The target was a response regulator from a two-component system of Termititenax, or possibly one domain of it, and the binder was a nanobody.

Target sequence: MAHKIFIIDDEKSILFLSKAILVTAGYSVSTESDSTRAYQAVLNAKPDLILMDIAMPEVNGIELARNIRANPTLKDTHIFALTGMPELINEHNRIYFEKIIIKPFHMDSLLAELKNFFAGQIVAAYAEKK

Starting nanobody: QVQLQESGGGLVQAGGSLTLSCAVSGLTYSLLIIGWFRQAPGKEREFVAAITIVVDETYYTDSVKGRFTISRDNAKNTVFLQMNSLKPEDTAVYYCAALALSASLYLLSSSSYFYWGQGTQVTVSS

Predicted starting complex, target first:
């Protein structure tokens, strides 16, 4: 079963490229470019991981991450911040994110981070079921 | 080795249509995005459109949206650019290019594309 990744970014060229690369790497990928629709789209999809841009117009990624963390039906959904403005993340809101990846980034590095993250999730899940 | 060869360029009157083809050979079963770029005289090479070869997703620059359609024939490893409602401003040499996973991640930048065709001239007369 392919891991489900949801990419939220208002730059459509980033969504197109990131989706193409992640789908080819074997992930199931959904995208949303409109920050005002992103929360409901995530709730409908219930992804394993969100790649979330922080500095979006209308609804920023901090507020979106807070809303996602507040919803218990999304408790198993993880969030990576994928941002060119890491200064918006501070000690109080950092807790919403498993990882912060700074733009610009090389896609090989992102793929390696995702592989390592999901490998850790599989090991943890196996140990819990014993 | 990936090789790209464009065809289908020519002279056409404003308002007309033209279809460009990009034959792709040497493609292994790896990620490739096939893009079209164009270069008008005295200008830098600019992005036009791209298609993924895995899921047929497409992306267009704003100036061609609604007029150009990128597509592909999976059986023939060929990518097409259907150009409708052509304008004199569309006059350029059109290049087919392929982007691979190890490239820098700027879809719109020609520097992200490692494999290029030789180009085909499109001339739109008024």
């Amino acid at each position: 079963m392919a891991h489900k990744i949801f990419i939220i970014d208002d730059e459509k060229s980033i969504l197109f490229l990131s989706k193409a690369i992640l789908v080819t790497a074997g992930y199931s990928v959904s995208t949303e470019s409109d920050s005002t629709r992103a929360y409901q789209a995530v709730l409908n999809a219930k992804p394993d991981l969100i790649l979330m841009d922080i500095a979006m117009p209308e609804v920023n990624g901090i507020e979106l991450a807070r809303n996602i963390r507040a919803n218990p039906t999304l408790k198993d959904t993880h969030i990576f911040a994928l941002t060119g403005m890491p200064e918006l993340i501070n000690e109080h809101n950092r807790i919403y994110f498993e990882k912060i990846i700074i733009k610009p980034f090389h896609m090989d590095s992102l793929l390696a981070e995702l592989k390592n993250f999901f490998a850790g999730q599989i090991v943890a899940a196996y140990a819990e079921k014993k | 080795q990936v090789q790209l060869q464009e065809s289908g360029g020519g002279l056409v009157q404003a308002g007309g249509s033209l279809t460009l083809s990009c034959a792709v050979s040497g493609l292994t079963y790896s990620l490739l995005i096939i893009g079209w770029f164009r270069q008008a005289p005295g200008k830098e090479r600019e992005f036009v459109a791209a298609i993924t070869i895995v899921v047929d997703e497409t992306y267009y620059t704003d100036s061609v949206k609604g007029r150009f359609t990128i597509s592909r024939d999976n059986a023939k490893n060929t990518v097409f650019l259907q150009m409708n409602s052509l304008k004199p401003e569309d006059t350029a040499v059109y290049y087919c290019a392929a982007l691979a996973l190890s490239a820098s991640l700027y879809l719109l930048s020609s520097s992200s594309y490692f494999y290029w065709g030789q180009g085909t001239q499109v001339t739109v007369s008024s």

The site was largely helical, running along the target from K12 to T24, with F16 and A20 in the middle, and extending to a second patch around H106 and M107. Numbering is sequential along each chain and follows no antibody scheme. All structures and binding outcomes here were computational estimates, and none was measured.

## Variant 1

The edits E57W, Y59W and A103L together were predicted to weaken binding greatly. Binder E57 had formed a salt bridge with target K19, Y59 had rested against target K12, S13 and F16, and A103 had grazed target H106. No reliable pose emerged, perhaps because of the lost charge or added bulk. The starting nanobody remained the parent sequence, meaning the best design so far.

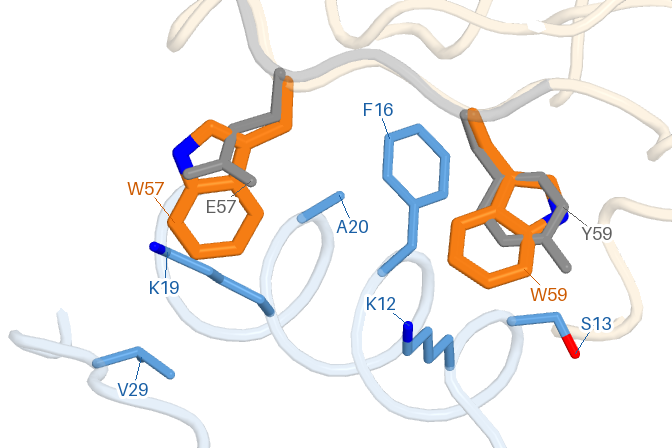
E57W and Y59W overlaid on the parent's pose, with old side chains gray, new ones orange, and target residues including K12, F16 and K19 blue. These views use one predicted model apiece and draw its polar contacts as dashes; the text follows the consensus of the predictions, so the two can differ.

## Variant 2

T52I, in CDR2, was predicted to strengthen binding greatly. Threonine had touched target F16 and A20; isoleucine kept both and reached target K19. A fully nonpolar side chain probably suited this greasy surface better.

Elsewhere, binder L32 gained target A20, binder L105 traded target M107 for I21, and a backbone hydrogen bond to target H106 passed from binder S102 to A103. The edit was carried forward.

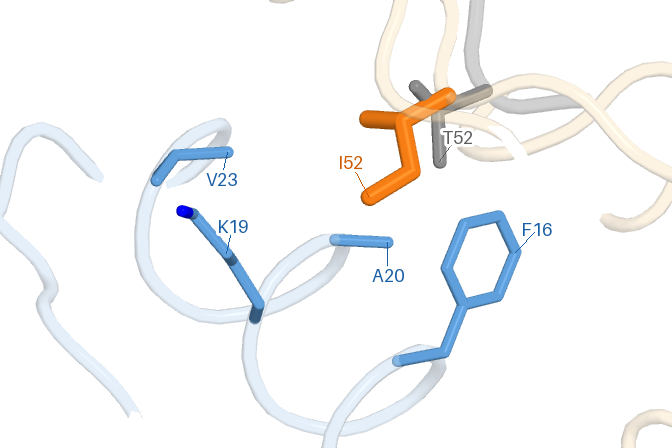
T52I beside target F16, K19, A20 and V23.

## Variant 3

With I51D, the prediction was a much less stable complex. Binder I51 had only brushed target F16, so its contacts hardly explained why the variant could not be placed reliably. The charge may have disturbed the nanobody's own packing beneath CDR2.

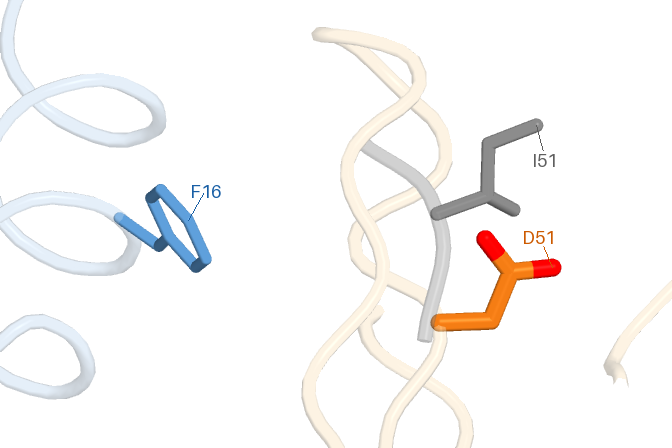
I51D with target F16.

## Variant 4

Pairing L32R with I52L was predicted to weaken binding severely. Binder L32, in CDR1, had lain against target A20, I21 and T24, and I52 against target F16, K19 and A20. The new pose was uncertain. Arginine plausibly fitted that mostly nonpolar patch poorly, though leucine's different branching could also have mattered.

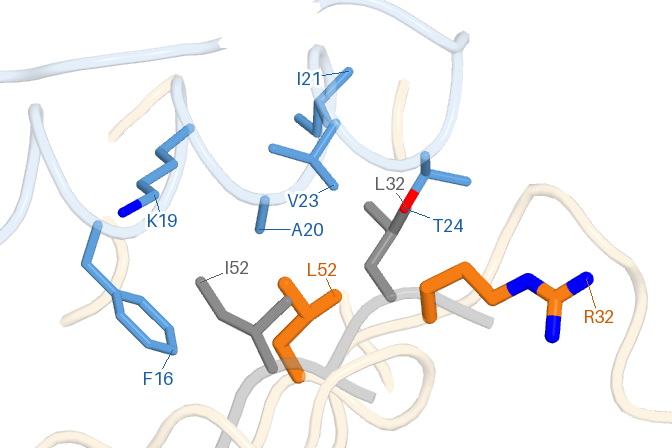
I52L and L32R near target F16, K19, A20, I21 and T24.

## Variant 5

V55P and E57V were predicted to destabilize the complex sharply, leaving no dependable pose. Binder V55 had contacted target V23, and E57 target F16 and K19. Valine could not replace the salt bridge, and proline may have distorted the loop.

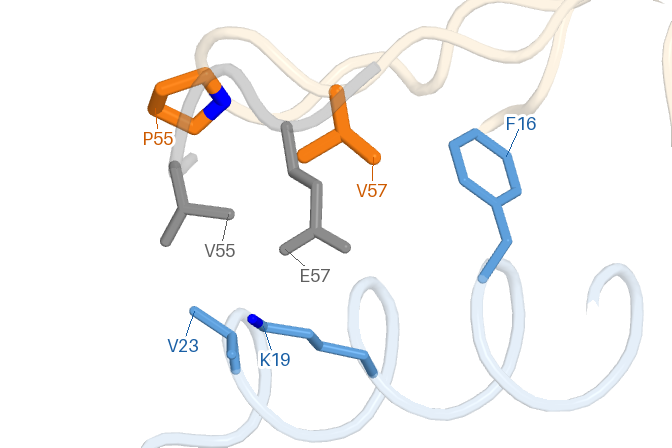
E57V and V55P with target F16, K19 and V23.

## Variant 6

Combining E57W with Y59E gave far weaker predicted binding and no trustworthy pose. The binder gave up both the acid facing target K19 and the tyrosine lying over target K12, S13 and F16. A new acid at position 59 apparently could not compensate.

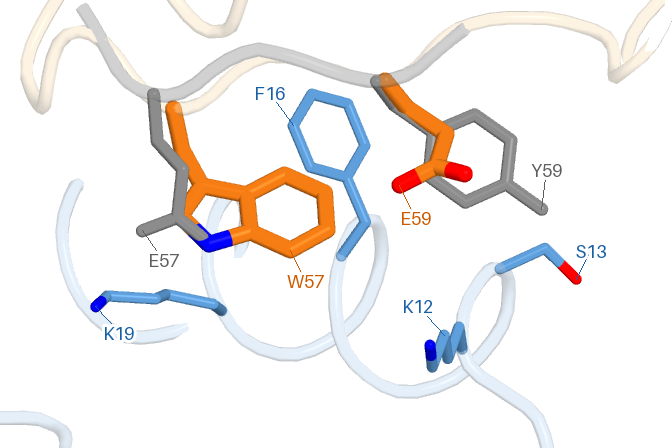
E57W and Y59E overlaid on the parent's pose, by target K12, S13, F16 and K19.

## Variant 7

L32F, I33Y and I51T were predicted to destabilize the complex greatly. Binder L32 and I33 had both pressed against target A20, with I33 also meeting target F16, while I51 had been peripheral. Two aromatic rings may have crowded this close approach, but no reliable pose was available to show it.

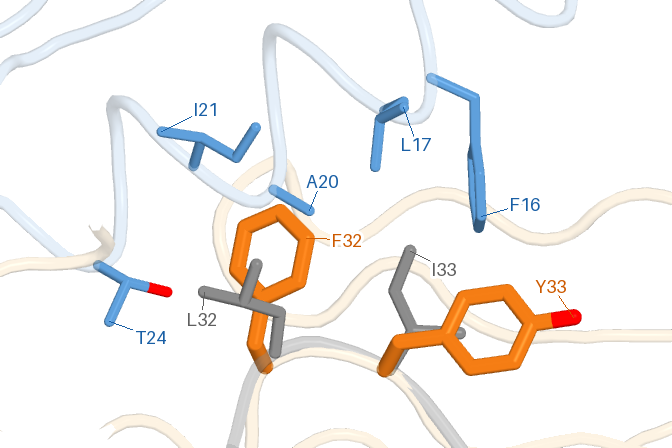
L32F and I33Y overlaid on the parent's pose, by target F16, A20, I21 and T24.

## Variant 8

Together, V54R and E57D were predicted to strengthen binding. Binder V54 had simply touched target T24, whereas arginine also hydrogen-bonded to it and reached target V23. The shorter acid, D57, preserved the contact with target F16 and the salt bridge to K19.

Arginine's reach was a plausible source of the gain, although neither edit was tested alone. Both entered the parent sequence, despite binder framework residue K65 now lying near the like-charged target K12.

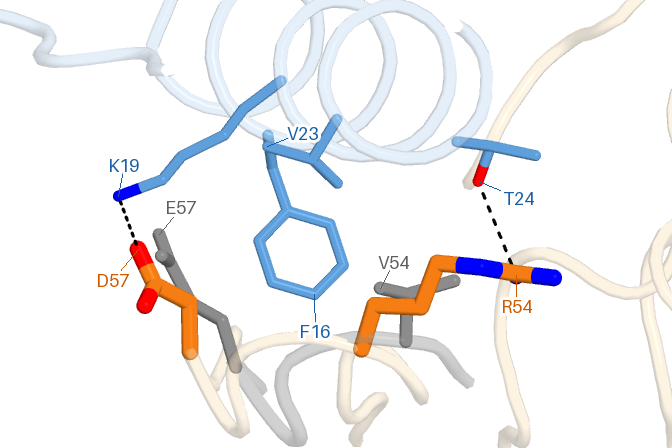
E57D and V54R with target F16, K19, V23 and T24.

## Variant 9

Y29P, D56G and L101Y were predicted to stabilize the complex. In CDR3, L101 had contacted target I21. Tyrosine kept that contact, extended to target M107 and D108, and hydrogen-bonded to both the backbone and side chain of D108, while binder L105 lost target I21.

Binder position 29 still only skimmed target T24, and position 56 still had no steady contact. A ring tipped with a hydroxyl seemed well matched to this partly polar patch, though the proline and glycine might have helped through loop shape. All three edits were kept.

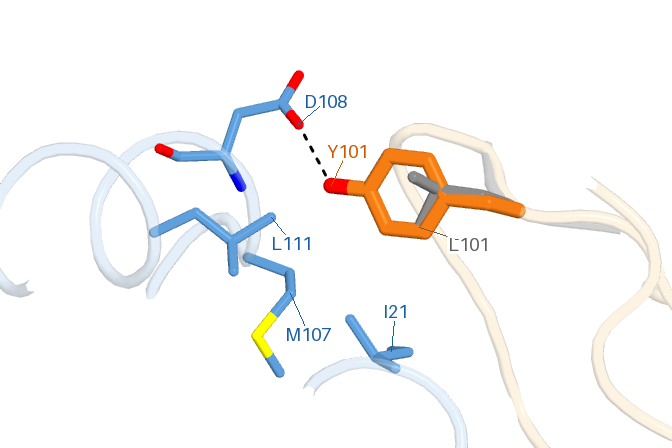
L101Y among target I21, M107, D108 and L111.

## Variant 10

I33L with L107V was predicted to weaken binding. At binder position 33, leucine retained target F16 and A20. Binder L107, however, had sat against target S13 and F16, and valine merely grazed target L17, suggesting that it was too short.

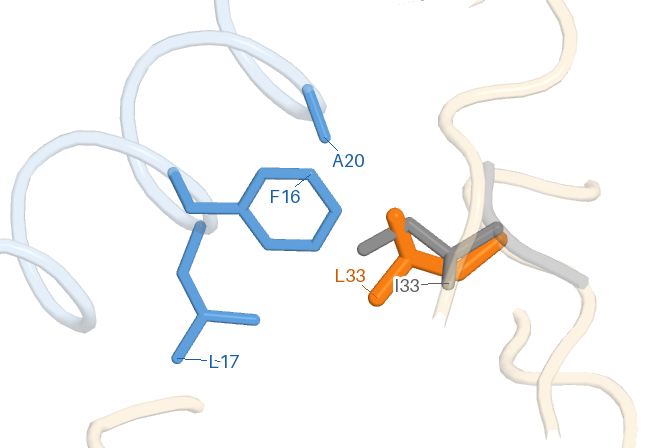
I33L beside target F16, L17 and A20.

## Variant 11

S111A and F114A left predicted binding about the same. Neither CDR3 position made steady contact with the target before or after, which probably explained the tolerance. The edits were not retained.

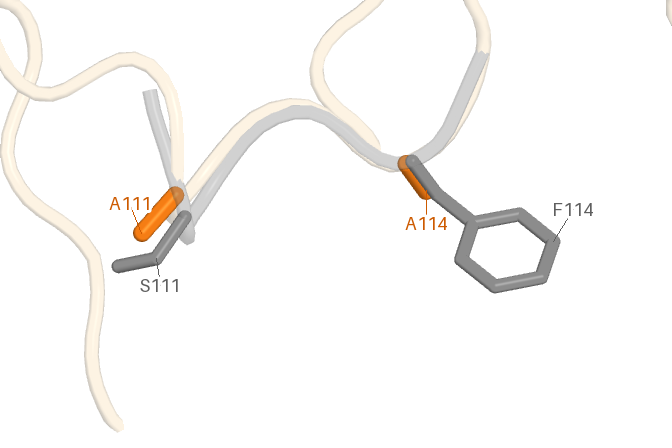
S111A and F114A, with no target residue close enough to draw.

## Variant 12

For L32V with D57L, the prediction was greatly weakened binding and an unresolved pose. The edits shortened the side chain facing target A20, I21 and T24 and removed the acid paired with target K19. Either loss could have been responsible.

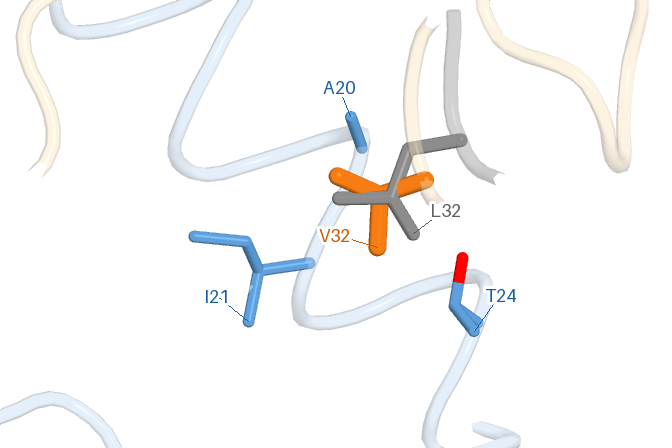
L32V with target A20, I21 and T24.

## Variant 13

T58Y and L107N were predicted to destabilize the complex severely. Binder position 58 barely met target F16 in either form. Asparagine at 107 lost leucine's hold on target S13 and F16 and only brushed L17. Binder L108 gained contact with target F16, but apparently could not make up for that lost nonpolar packing.

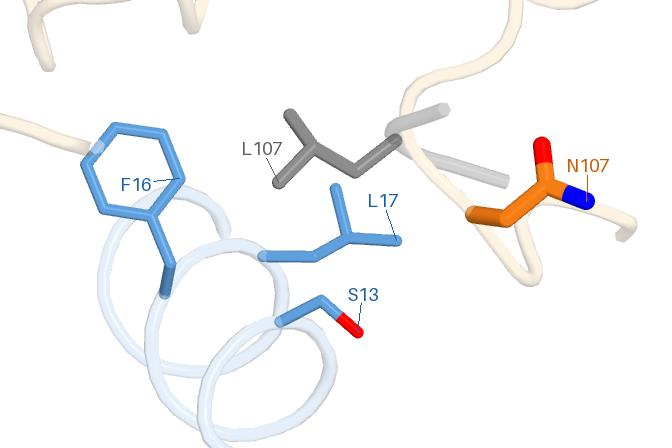
L107N near target S13, F16 and L17.

## Variant 14

On its own, I33L left the predicted stability essentially unchanged and was not adopted. Leucine kept target F16, although here it lost A20. This pointed to L107V as the likely cause of the decline in variant 10.

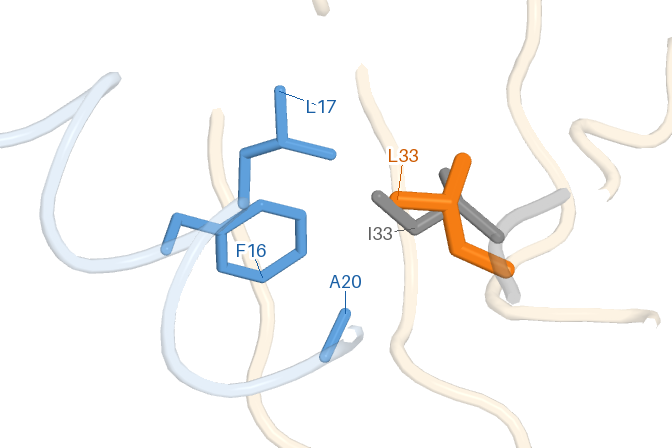
I33L with target F16, L17 and A20.

## Variant 15

The single edit L32N was predicted to weaken binding greatly. Leucine's packing against target A20, I21 and T24 gave way to hydrogen bonds with the target's A20 backbone and T24. An amide must shed water to form such bonds, so they probably repaid less than the nonpolar contact had provided.

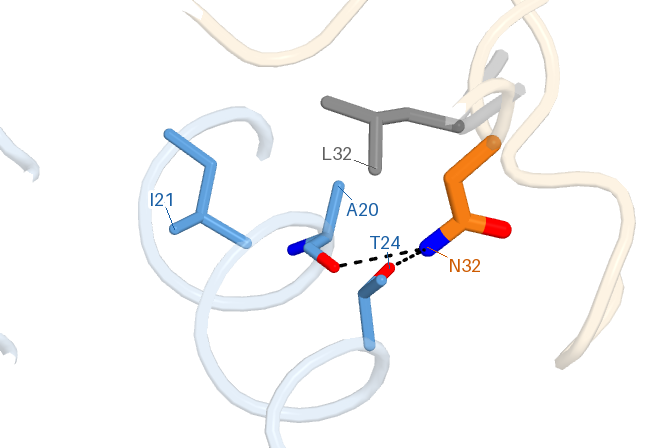
L32N beside target A20, I21 and T24.

## Variant 16

I33L, A103P and L107V together were predicted to destabilize the complex. Binder L33 held target F16 but not A20, and position 103 exchanged glancing contacts with target H106 and M107 for one with D108. V107 had no steady contact at all, again suggesting a need for leucine's reach, though the proline may have contributed.

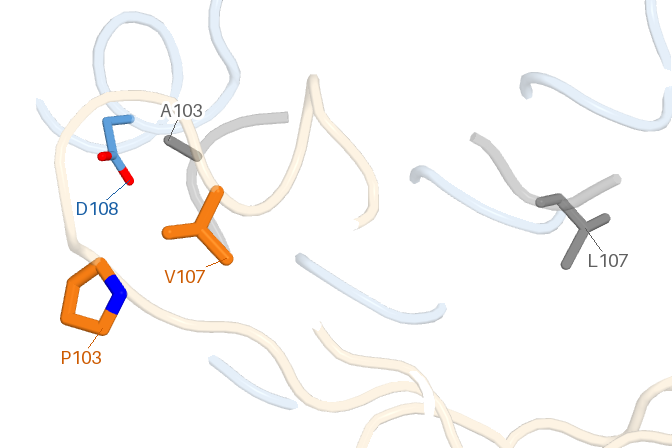
L107V and A103P with target D108, the parent binder overlaid on the new pose.

## Variant 17

With D57E, Y59H and Y106F, binding was predicted to weaken. Glutamate maintained the salt bridge to target K19, and binder position 106 still only skimmed target L17. Histidine at 59 kept target K12 and F16 but lost S13, making the smaller ring a possible, unproven cause.

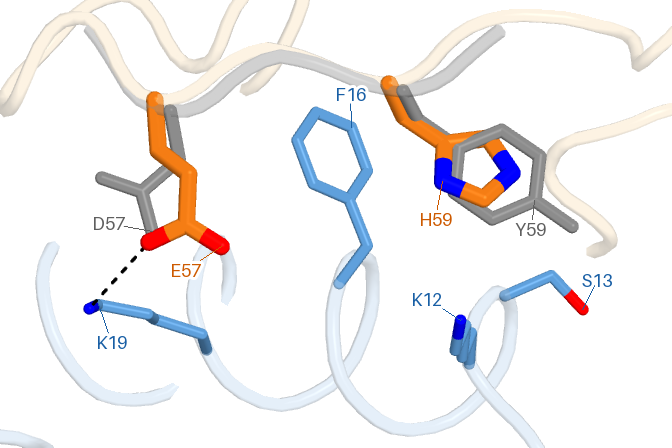
Y59H and D57E with target K12, S13, F16 and K19.

## Variant 18

V55A made no appreciable difference to predicted binding. Valine had rested on target V23, whereas alanine only grazed target K19 and V23. Binder R54 also lost target V23, while binder K65 no longer sat close to target K12. These effects may have been minor or offsetting, and the parent sequence stood.

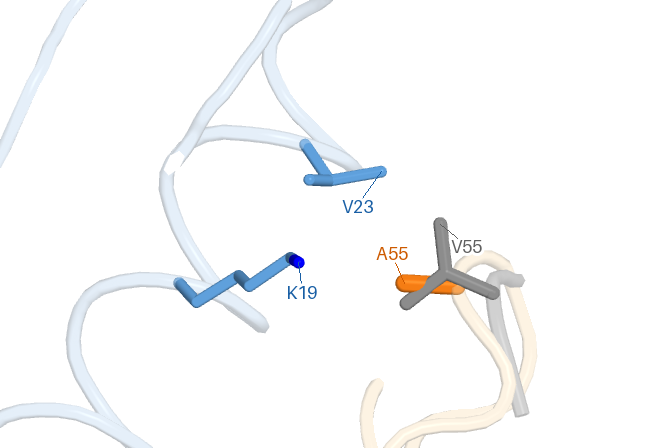
V55A near target K19 and V23.

## The resulting design

The best design was variant 9, carrying Y29P, T52I, V54R, D56G, E57D and L101Y. It had a confidently modelled interface and was predicted to bind far more strongly than the starting nanobody.

Final sequence: QVQLQESGGGLVQAGGSLTLSCAVSGLTPSLLIIGWFRQAPGKEREFVAAIIIRVGDTYYTDSVKGRFTISRDNAKNTVFLQMNSLKPEDTAVYYCAALAYSASLYLLSSSSYFYWGQGTQVTVSS

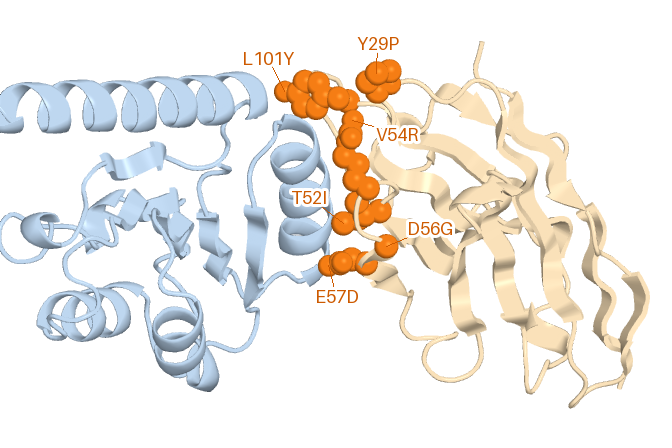
The whole final complex, with the target pale blue, the binder pale orange, and side chains that differ from the start as orange spheres.

So what did this target want? The predictions favored nonpolar cover around target F16 and A20, supplied by binder L32, I33, A50, I52, Y59 and L107. The clearest evidence supported isoleucine at 52 and leucine at 32 and 107, while 33 accepted either. Around that core, they favored an acid at binder position 57 facing target K19, along with R54 reaching target T24 and Y101 reaching target D108, although these were only tested alongside other edits.

Binder positions 55, 111 and 114 tolerated alanine. The predictions argued against polar or shorter side chains at 32 and 107, aspartate at 51, and every combination that removed the acid at 57. New hydrogen bonds accompanied predicted gains where the residue also kept its packing, and a large predicted loss where they replaced it.